The target is the bacterial addiction module toxin RelE.

Target sequence: MMMKYESTEEFARDYKKLLKKFPSLAEDFEVNKQYRIELFHFQKIDSNSIFEIQGVGNTSDLRFFKVKKFQCKSLKGRGAKSGIRIVYAYSPAEQKITFLEIYYKADQENEDRQRIVNFLSATGELSKK

Starting minibinder: NVEKLIYGFSKKLSPERMAEVVKYYFILIKMSPEEQEKILDKFDNEISIVLQILLLAYEDDDD

The two are predicted to dock like this:
Amino acid sequence: MMMKYESTEEFARDYKKLLKKFPSLAEDFEVNKQYRIELFHFQKIDSNSIFEIQGVGNTSDLRFFKVKKFQCKSLKGRGAKSGIRIVYAYSPAEQKITFLEIYYKADQENEDRQRIVNFLSATGELSKK
Amino acid sequence: NVEKLIYGFSKKLSPERMAEVVKYYFILIKMSPEEQEKILDKFDNEISIVLQILLLAYEDDDD
């Protein structure tokens, strides 16, 4: 039983842009998946870094989360206050995580909730087929 | 909370690396955030993120 990972096109574009600014993200992202996301969803251990996003239409089948306090090694001296945020959807039934957004707080204050709305709409359309 | 995190990490880290994590956790909680980051920068990403998570759990107890 293993976690399945996907990324949206929008996430991939965000990630590519941020990787130019913060080259360590390639390794940072993998370590944060293992020690924050998987720890939370598989072992039920709360690191106080993963927060369910409210008011976006979460269901038992599809829930939306934000990773805060991401450590980015390229942002030296910032530690847990790097300002990097990751938004993802989690499907417990599929054991699947879909990355929706990665942003730097200096560039953007909060998540783009329209991406979540669009993802829900696209998922609903795809499920009908 | 810290205790649950240490338990979870012990399943992923060797005993030697876990001992290093515990040692530096107790050193780092006595330091300023700026000093903490200087030390965290010297570790590999695995140890660094584990310590960061533990320090955040300590810091957020008041929130």

Every structure and outcome below is a computer's prediction, and none comes from a lab measurement.

Step 1. Does L5I+L40K+I53V strengthen predicted binding? The binder's Leu5, in helix 1, rests against target Ile45 and Ser47. Its Leu40, in helix 3, makes a backbone hydrogen bond to target Lys73, and its Ile53, in helix 4, touches target Tyr35, Arg36 and Ser47.

Prediction: No, binding gets weaker, and the starting design stays. The variant cannot be placed reliably on RelE. Reshaping two hydrophobic side chains may loosen the fit, though no single substitution can be blamed.

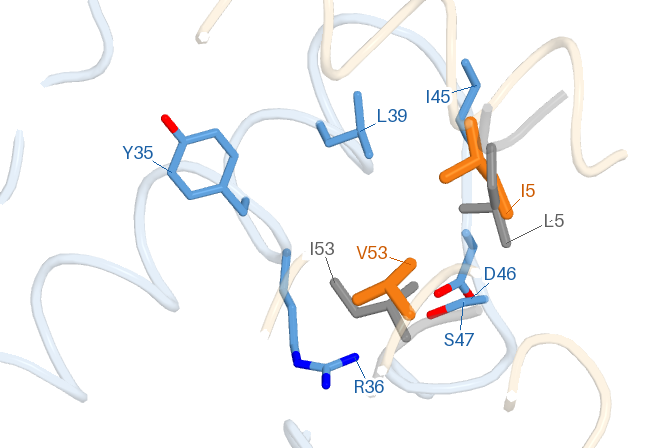
L5I and I53V near target Tyr35, Arg36, Ile45 and Ser47, with old side chains gray, new ones orange and target residues blue. In every panel, a dashed line is a polar contact in that particular model; the discussion ignores those that don't recur across predictions.

Step 2. What does D41S+N45T do to predicted affinity? Binder Asp41, in helix 3, hydrogen-bonds to the backbone of target Gly77. Binder Asn45, in helix 4, touches target Glu27, Val31 and Lys73 and hydrogen-bonds to Asp28.

Prediction: Nothing meaningful, so the starting design is kept. The variant's position is uncertain, leaving no contacts to explain the result.

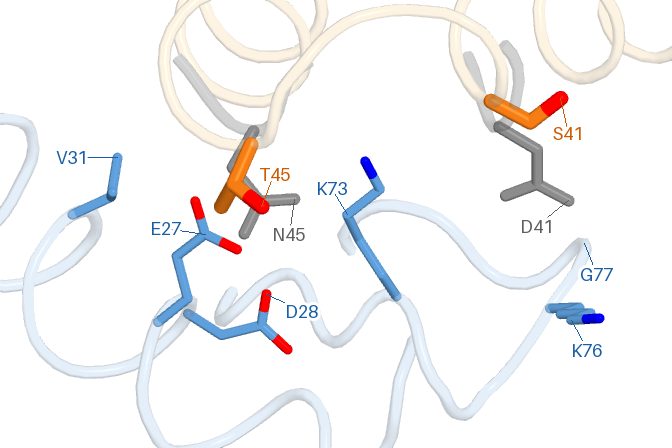
N45T and D41S with target Glu27, Asp28, Val31, Lys73 and Gly77.

Step 3. Is K42E expected to favour or disfavour binding? Binder Lys42, in helix 3, has no lasting contact with RelE.

Prediction: It does neither, and is not adopted. Glutamate finds no steady partner either, which probably explains why reversing the charge matters so little.

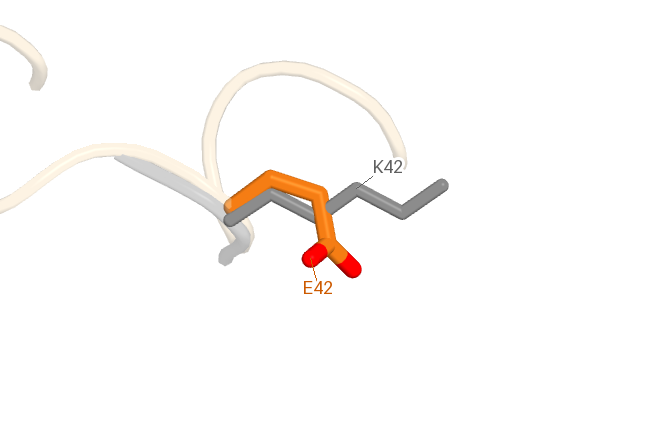
K42E, with no target residue near enough to draw.

Step 4. Does K4M+L5V+S48K tighten modelled binding? Binder Lys4 grazes target Ile45, while neighbouring Leu5 lies against target Ile45 and Ser47. In helix 4, binder Ser48 hydrogen-bonds to target Gln71.

Prediction: No, binding weakens, and the starting design stands. No dependable arrangement emerges. Valine may be too short at position 5, or lysine too long to replace a small serine.

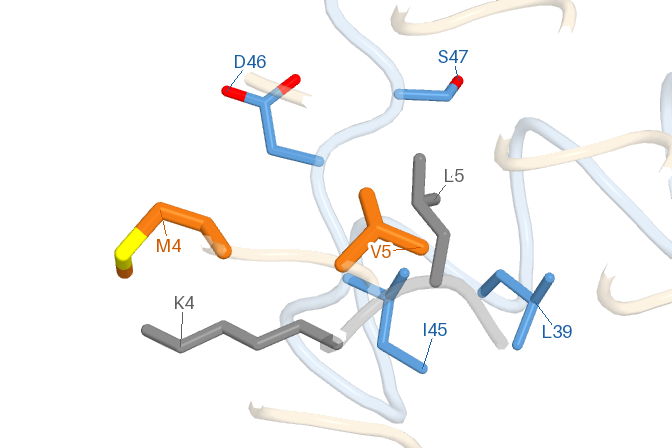
L5V and K4M beside target Leu39, Ile45, Asp46 and Ser47.

Step 5. How does N1F affect computed affinity? Asn1, at the binder's N-terminus, makes no consistent target contact.

Prediction: It raises it, making this the best design so far. Phe1 settles against target Asp46 and Ser47, plausibly because its ring offers that loop a broad surface. Elsewhere, hydrogen bonds appear from binder Glu37, Leu56 and Ala57 to target Gly77, Lys69 and Asn48, respectively, while binder Asn45 loses its bond to target Asp28.

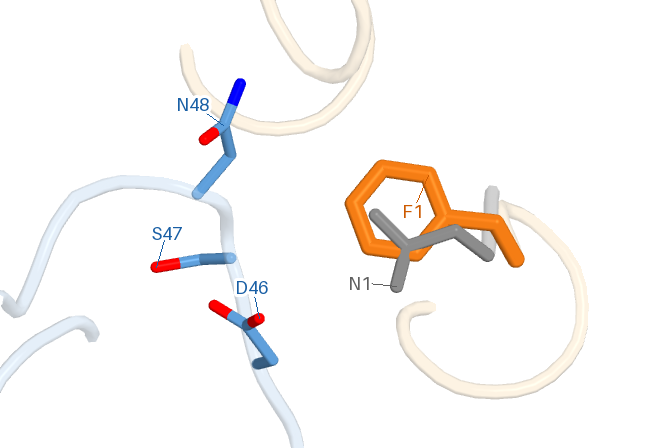
N1F beside target Asp46, Ser47 and Asn48.

Step 6. Does Q52Y+E59S favour or disfavour predicted binding? Binder Gln52, in helix 4, touches target Gln71 and Ala80. Glu59, in the binder's tail, forms a salt bridge with target Lys81 and backbone hydrogen bonds with Asn48 and Lys69.

Prediction: Neither, so the N1F design is retained. Tyr52 also reaches target Gly79, while Ser59 gives up the salt bridge but keeps the backbone bonds. These changes may cancel, or each may matter little.

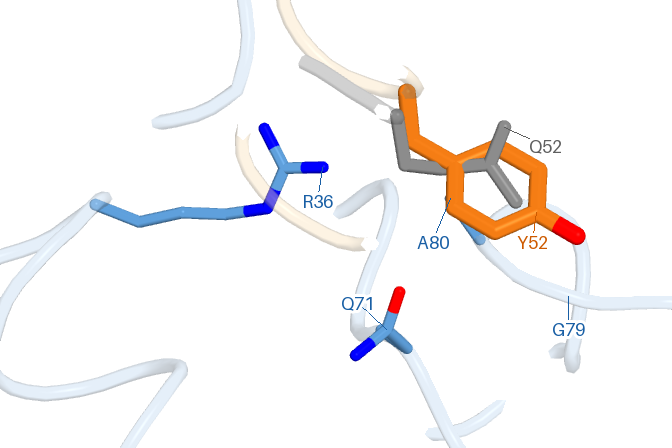
Q52Y among target Arg36, Gln71, Gly79 and Ala80.

Step 7. Is I49T+A57V predicted to strengthen binding? Binder Ile49, in helix 4, sits against target Val31, Asn32, Tyr35 and Gln71. Just past that helix, the backbone of binder Ala57 bonds to target Asn48.

Prediction: Yes, and both substitutions are carried forward. Thr49 touches only target Val31, while Val57 keeps the backbone bond and adds contact with target Ser47. Threonine may suit its partly polar surroundings, or valine may fill space that alanine leaves open.

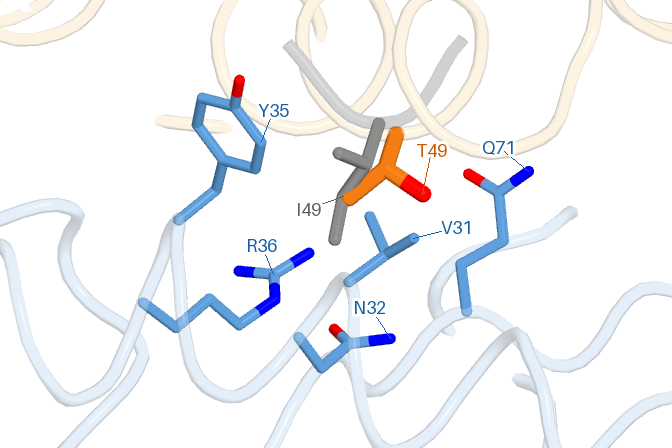
I49T with target Val31, Asn32, Tyr35, Arg36 and Gln71.

Step 8. What does F1R+F9L do to expected affinity? Binder Phe1 now touches target Asp46 and Asn48, and binder Phe9, in helix 1, leans on target Tyr35 and Leu39.

Prediction: It lowers it sharply, and the pair is discarded. The binder has no clear placement. Losing an aromatic partner for target Tyr35 is a plausible cause, but the new arginine could also contribute.

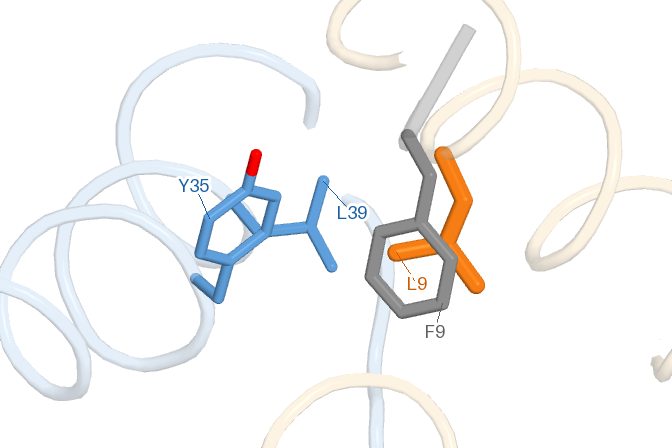
F9L next to target Tyr35 and Leu39.

Step 9. Does Q52Y alone help or hinder modelled binding? In the best design so far, Gln52 hydrogen-bonds to target Arg36 and touches Gln71 and Ala80.

Prediction: It does neither, and glutamine stays. Tyrosine loses the bond to target Arg36 and gains contact with Gly79, apparently an even trade.

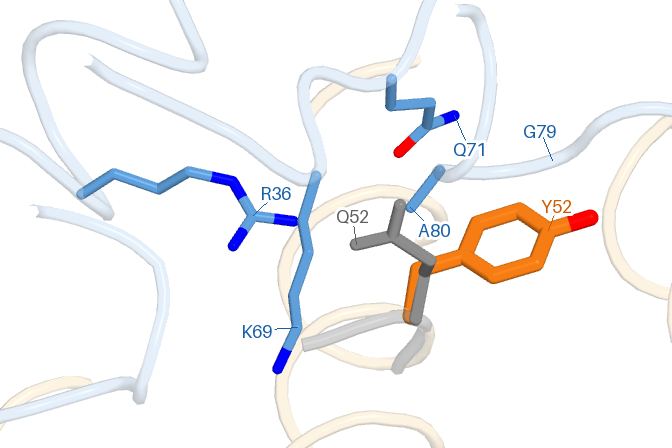
Q52Y with target Arg36, Lys69, Gln71, Gly79 and Ala80.

Step 10. Does N45T+T49I+E59S strengthen computed binding? Binder Asn45 bonds to target Asp28 and touches Glu27 and Lys73. Binder Thr49 meets target Val31, and the backbone of binder Glu59 holds target Asn48 and Lys69.

Prediction: No, binding gets much weaker, and nothing is kept. The complex is too uncertain to read. N45T and E59S each appear in earlier neutral pairs, which casts suspicion on restoring isoleucine without isolating it.

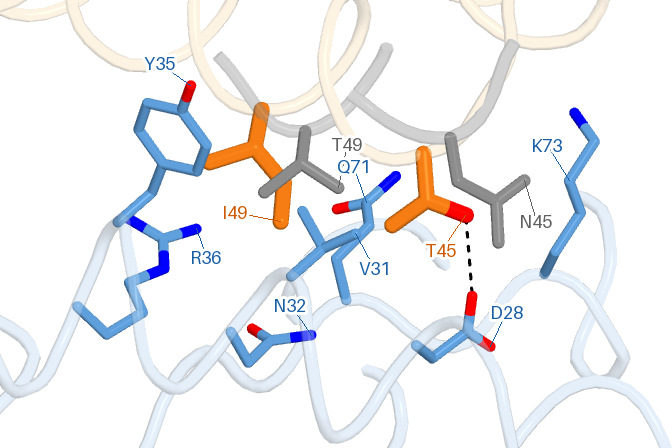
N45T and T49I near target Asp28, Val31, Tyr35, Gln71 and Lys73.

Step 11. What happens to predicted affinity with K12M+Q52L? Binder Lys12, in helix 1, lies along target Gln34 and Tyr35 and forms a salt bridge with Glu38. Binder Gln52 meets target Arg36, Gln71 and Ala80.

Prediction: It holds steady, and the design is unchanged. Met12 still touches target Gln34 and Tyr35, and Leu52 touches target Gln71 and Gly79. The salt bridge and the Arg36 hydrogen bond vanish, suggesting that nonpolar contact can stand in for them.

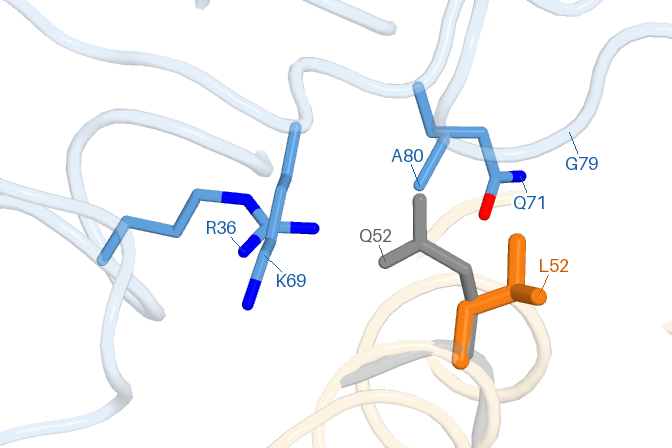
Q52L among target Arg36, Gln71, Gly79 and Ala80.

Step 12. Is F43Y+D44W predicted to favour or disfavour binding? Both positions lie in the binder's loop before helix 4. Phe43 bonds through its backbone to target Lys73, which Asp44 only brushes.

Prediction: It strongly disfavours binding and is dropped. No convincing complex forms. Perhaps the added bulk distorts this short connection between helices.

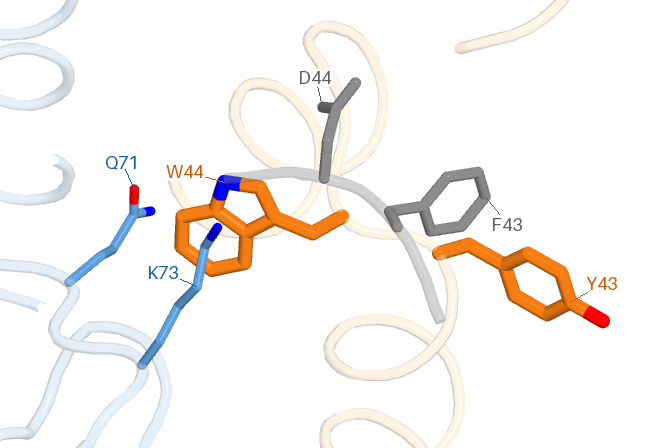
D44W and F43Y beside target Gln71 and Lys73.

Step 13. Does E46D+V57L improve modelled binding? Binder Glu46, in helix 4, touches and hydrogen-bonds to target Tyr35. Binder Val57 contacts target Ser47 and bonds through its backbone to Asn48.

Prediction: No, binding becomes far weaker, so both old residues remain. Without a trustworthy structure the cause is a guess: aspartate may be too short to reach Tyr35, or leucine may crowd the target's loop.

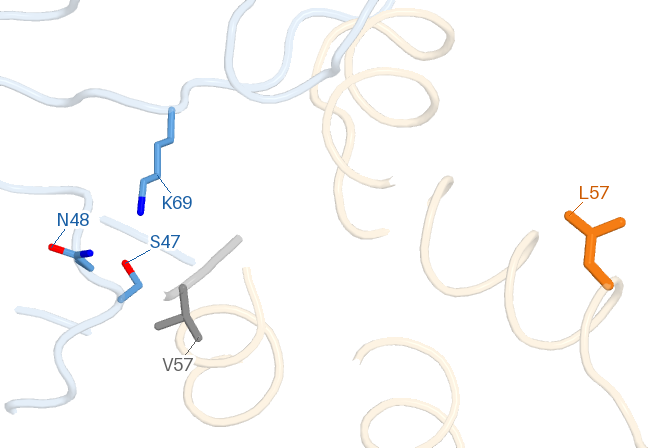
V57L laid onto the earlier design's pose, near target Ser47, Asn48 and Lys69.

Step 14. What does L13H+D63N do to computed affinity? Binder Leu13, in the loop after helix 1, skims target Tyr35. The binder's C-terminal Asp63 touches target Lys66 and Lys68, forms salt bridges with Lys66 and Arg85, and lies near the like-charged Glu111.

Prediction: It lowers it greatly, and neither substitution survives. The binding mode becomes unclear. Removing an acid from this mostly basic patch could be costly, although histidine might also disturb the binder's own packing.

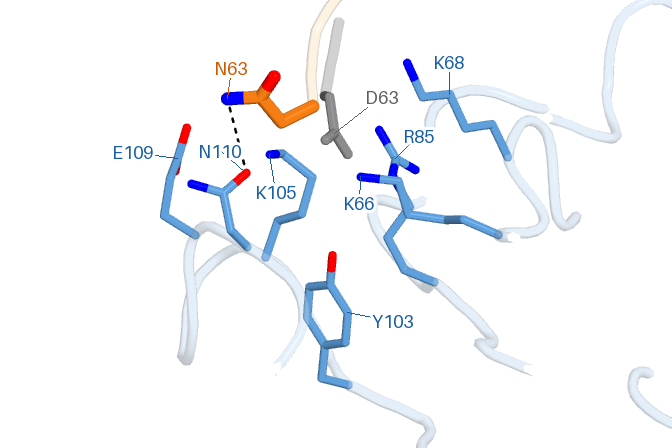
D63N among target Lys66, Lys68, Arg85 and Lys105.

Step 15. Does N45T+L56T favour or disfavour predicted binding? Binder Asn45 still engages target Glu27, Asp28 and Lys73. Leu56, ending the binder's helix 4, touches target Ala80 and makes a backbone bond to Lys69.

Prediction: It favours binding and becomes the best design so far. Thr45 hydrogen-bonds to target Glu27 and rests against Val31, while Thr56 preserves leucine's contacts. Threonine's hydroxyl and methyl seem suited to an acid beside a hydrophobic residue. The earlier N45T variants bring no gain and both have Ile49, so any benefit may depend on neighbours, or come from L56T.

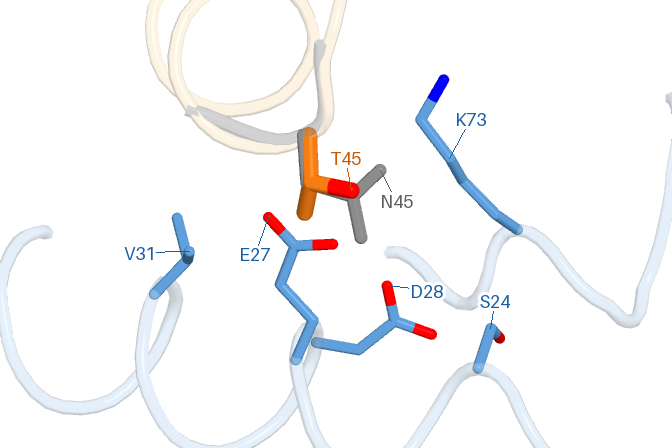
N45T with target Glu27, Asp28, Val31 and Lys73.

Step 16. Is F1Q+K12L+E59S expected to strengthen binding? Binder Phe1 touches target Asp46, and binder Lys12 meets target Gln34, Tyr35 and Glu38. Binder Glu59 has backbone bonds to target Asn48 and Lys69.

Prediction: Yes, and all three are carried forward. Gln1 hardly reaches Asp46, Leu12 rests on Tyr35 without the Glu38 salt bridge, and Ser59 keeps the backbone bonds. Binder Asp63 gains a salt bridge to target Lys68. That bridge or a greasier neighbour for Tyr35 may explain the gain, and the ring at position 1 appears dispensable here.

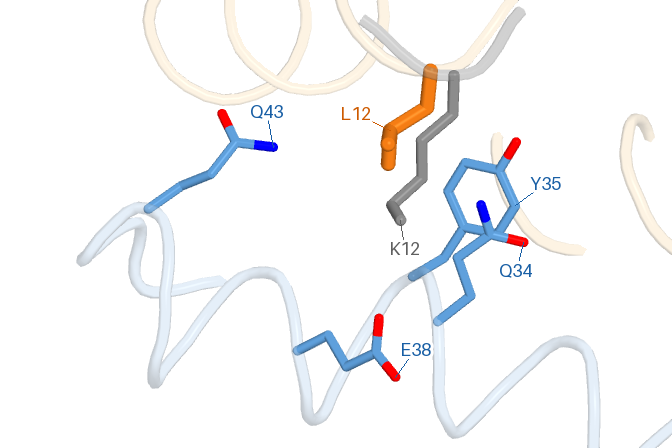
K12L near target Gln34, Tyr35, Glu38 and Gln43.

Step 17. How does T45V+T49Y+I53Y change modelled affinity? Along the binder's helix 4, Thr45 engages target Glu27 and Val31, Thr49 meets target Val31 and Gln71, and Ile53 lies against target Tyr35 and Arg36.

Prediction: It lowers it, and the set is rejected. Val45 loses the hydrogen bond to Glu27. Tyr49 adds bonds to target Asn32 and Arg36, and Tyr53 to target Ser47 and Gln71, but binder Phe43 lets go of target Lys73. The large rings may shift the helix at a cost their new bonds cannot repay.

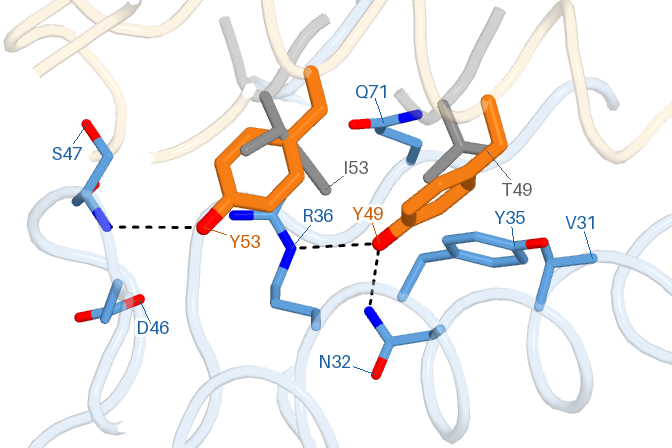
T49Y and I53Y among target Asn32, Tyr35, Arg36, Ser47 and Gln71.

Step 18. Does K4Q+K11Q+Q52H help or hurt predicted binding? In helix 1, binder Lys4 and Lys11 just graze target Ile45 and Gln43, respectively. Binder Gln52 touches target Gln71, Gly79 and Ala80.

Prediction: Neither, so the best design so far stands. Gln4 remains marginal, Gln11 has no regular partner, and His52 hydrogen-bonds to Gln71 while losing Ala80. The lysines seem peripheral, and position 52 again looks tolerant.

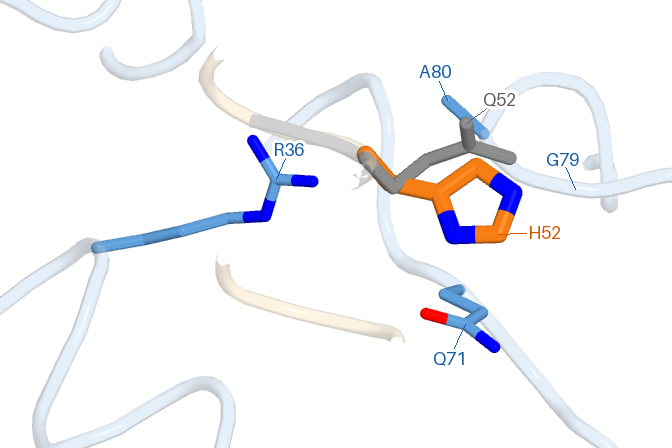
Q52H with target Arg36, Gln71, Gly79 and Ala80.

Step 19. Does T45M+I53F strengthen computed binding? Binder Thr45 bonds to target Glu27 and touches Val31, while binder Ile53 sits against target Tyr35 and Arg36.

Prediction: No, binding is much weaker, and the pair is set aside. Met45 touches target Glu27, Asp28 and Lys73 but loses the hydrogen bond and Val31. Phe53 additionally reaches target Gln71, and binder Asp63 loses a salt bridge to target Lys105. As in step 17, extra bulk on this face may spoil the fit.

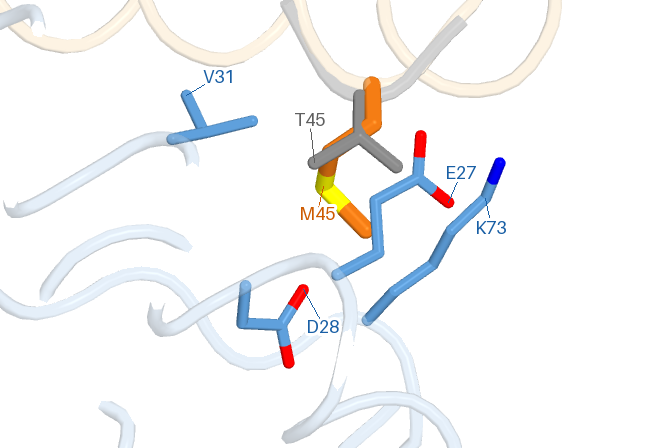
T45M beside target Glu27, Asp28, Val31 and Lys73.

The best design overall comes from step 16 and is predicted to bind far better than the start. It carries N1Q+K12L+N45T+I49T+L56T+A57V+E59S.

Final sequence: QVEKLIYGFSKLLSPERMAEVVKYYFILIKMSPEEQEKILDKFDTEISTVLQILLTVYSDDDD

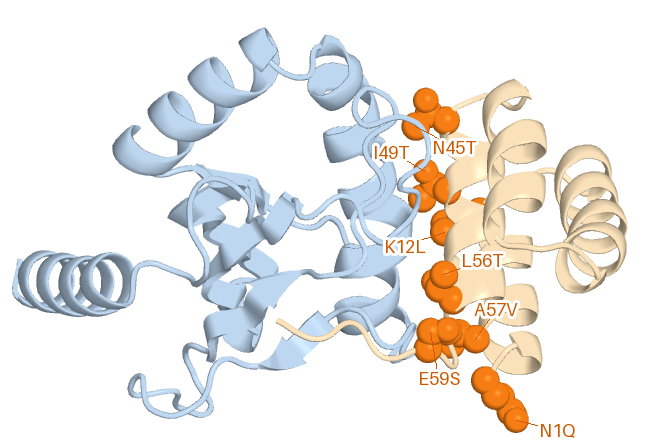
The final complex, with RelE pale blue, the binder pale orange and side chains that differ from the start as orange spheres.

So what does RelE want from a binder? The predictions favour a hydrophobic cluster around target Tyr35, supplied by binder Phe9, Leu12, Val50 and Ile53, with Glu46 adding a hydrogen bond. Nearby, binder Leu5 and Val57 cover target Ser47. Facing target Glu27, Val31 and Gln71, they favour small, partly polar threonines at binder positions 45 and 49.

The favoured design also uses the backbone at positions 56, 57 and 59 to hold target Asn48 and Lys69, and at position 43 to hold target Lys73. Its acidic tail, with Asp61 and Asp63, meets the basic patch of target Lys68, Arg85 and Lys105. Binder positions 42 and 52 tolerate the changes tried.

The predictions argue against bulky replacements at binder positions 45, 49 and 53 or in the loop at 43 and 44, against trimming Leu5, Phe9 or Glu46, and against neutralizing Asp63. These warnings all come from combined substitutions, so they are firmer for the combinations than for any one residue.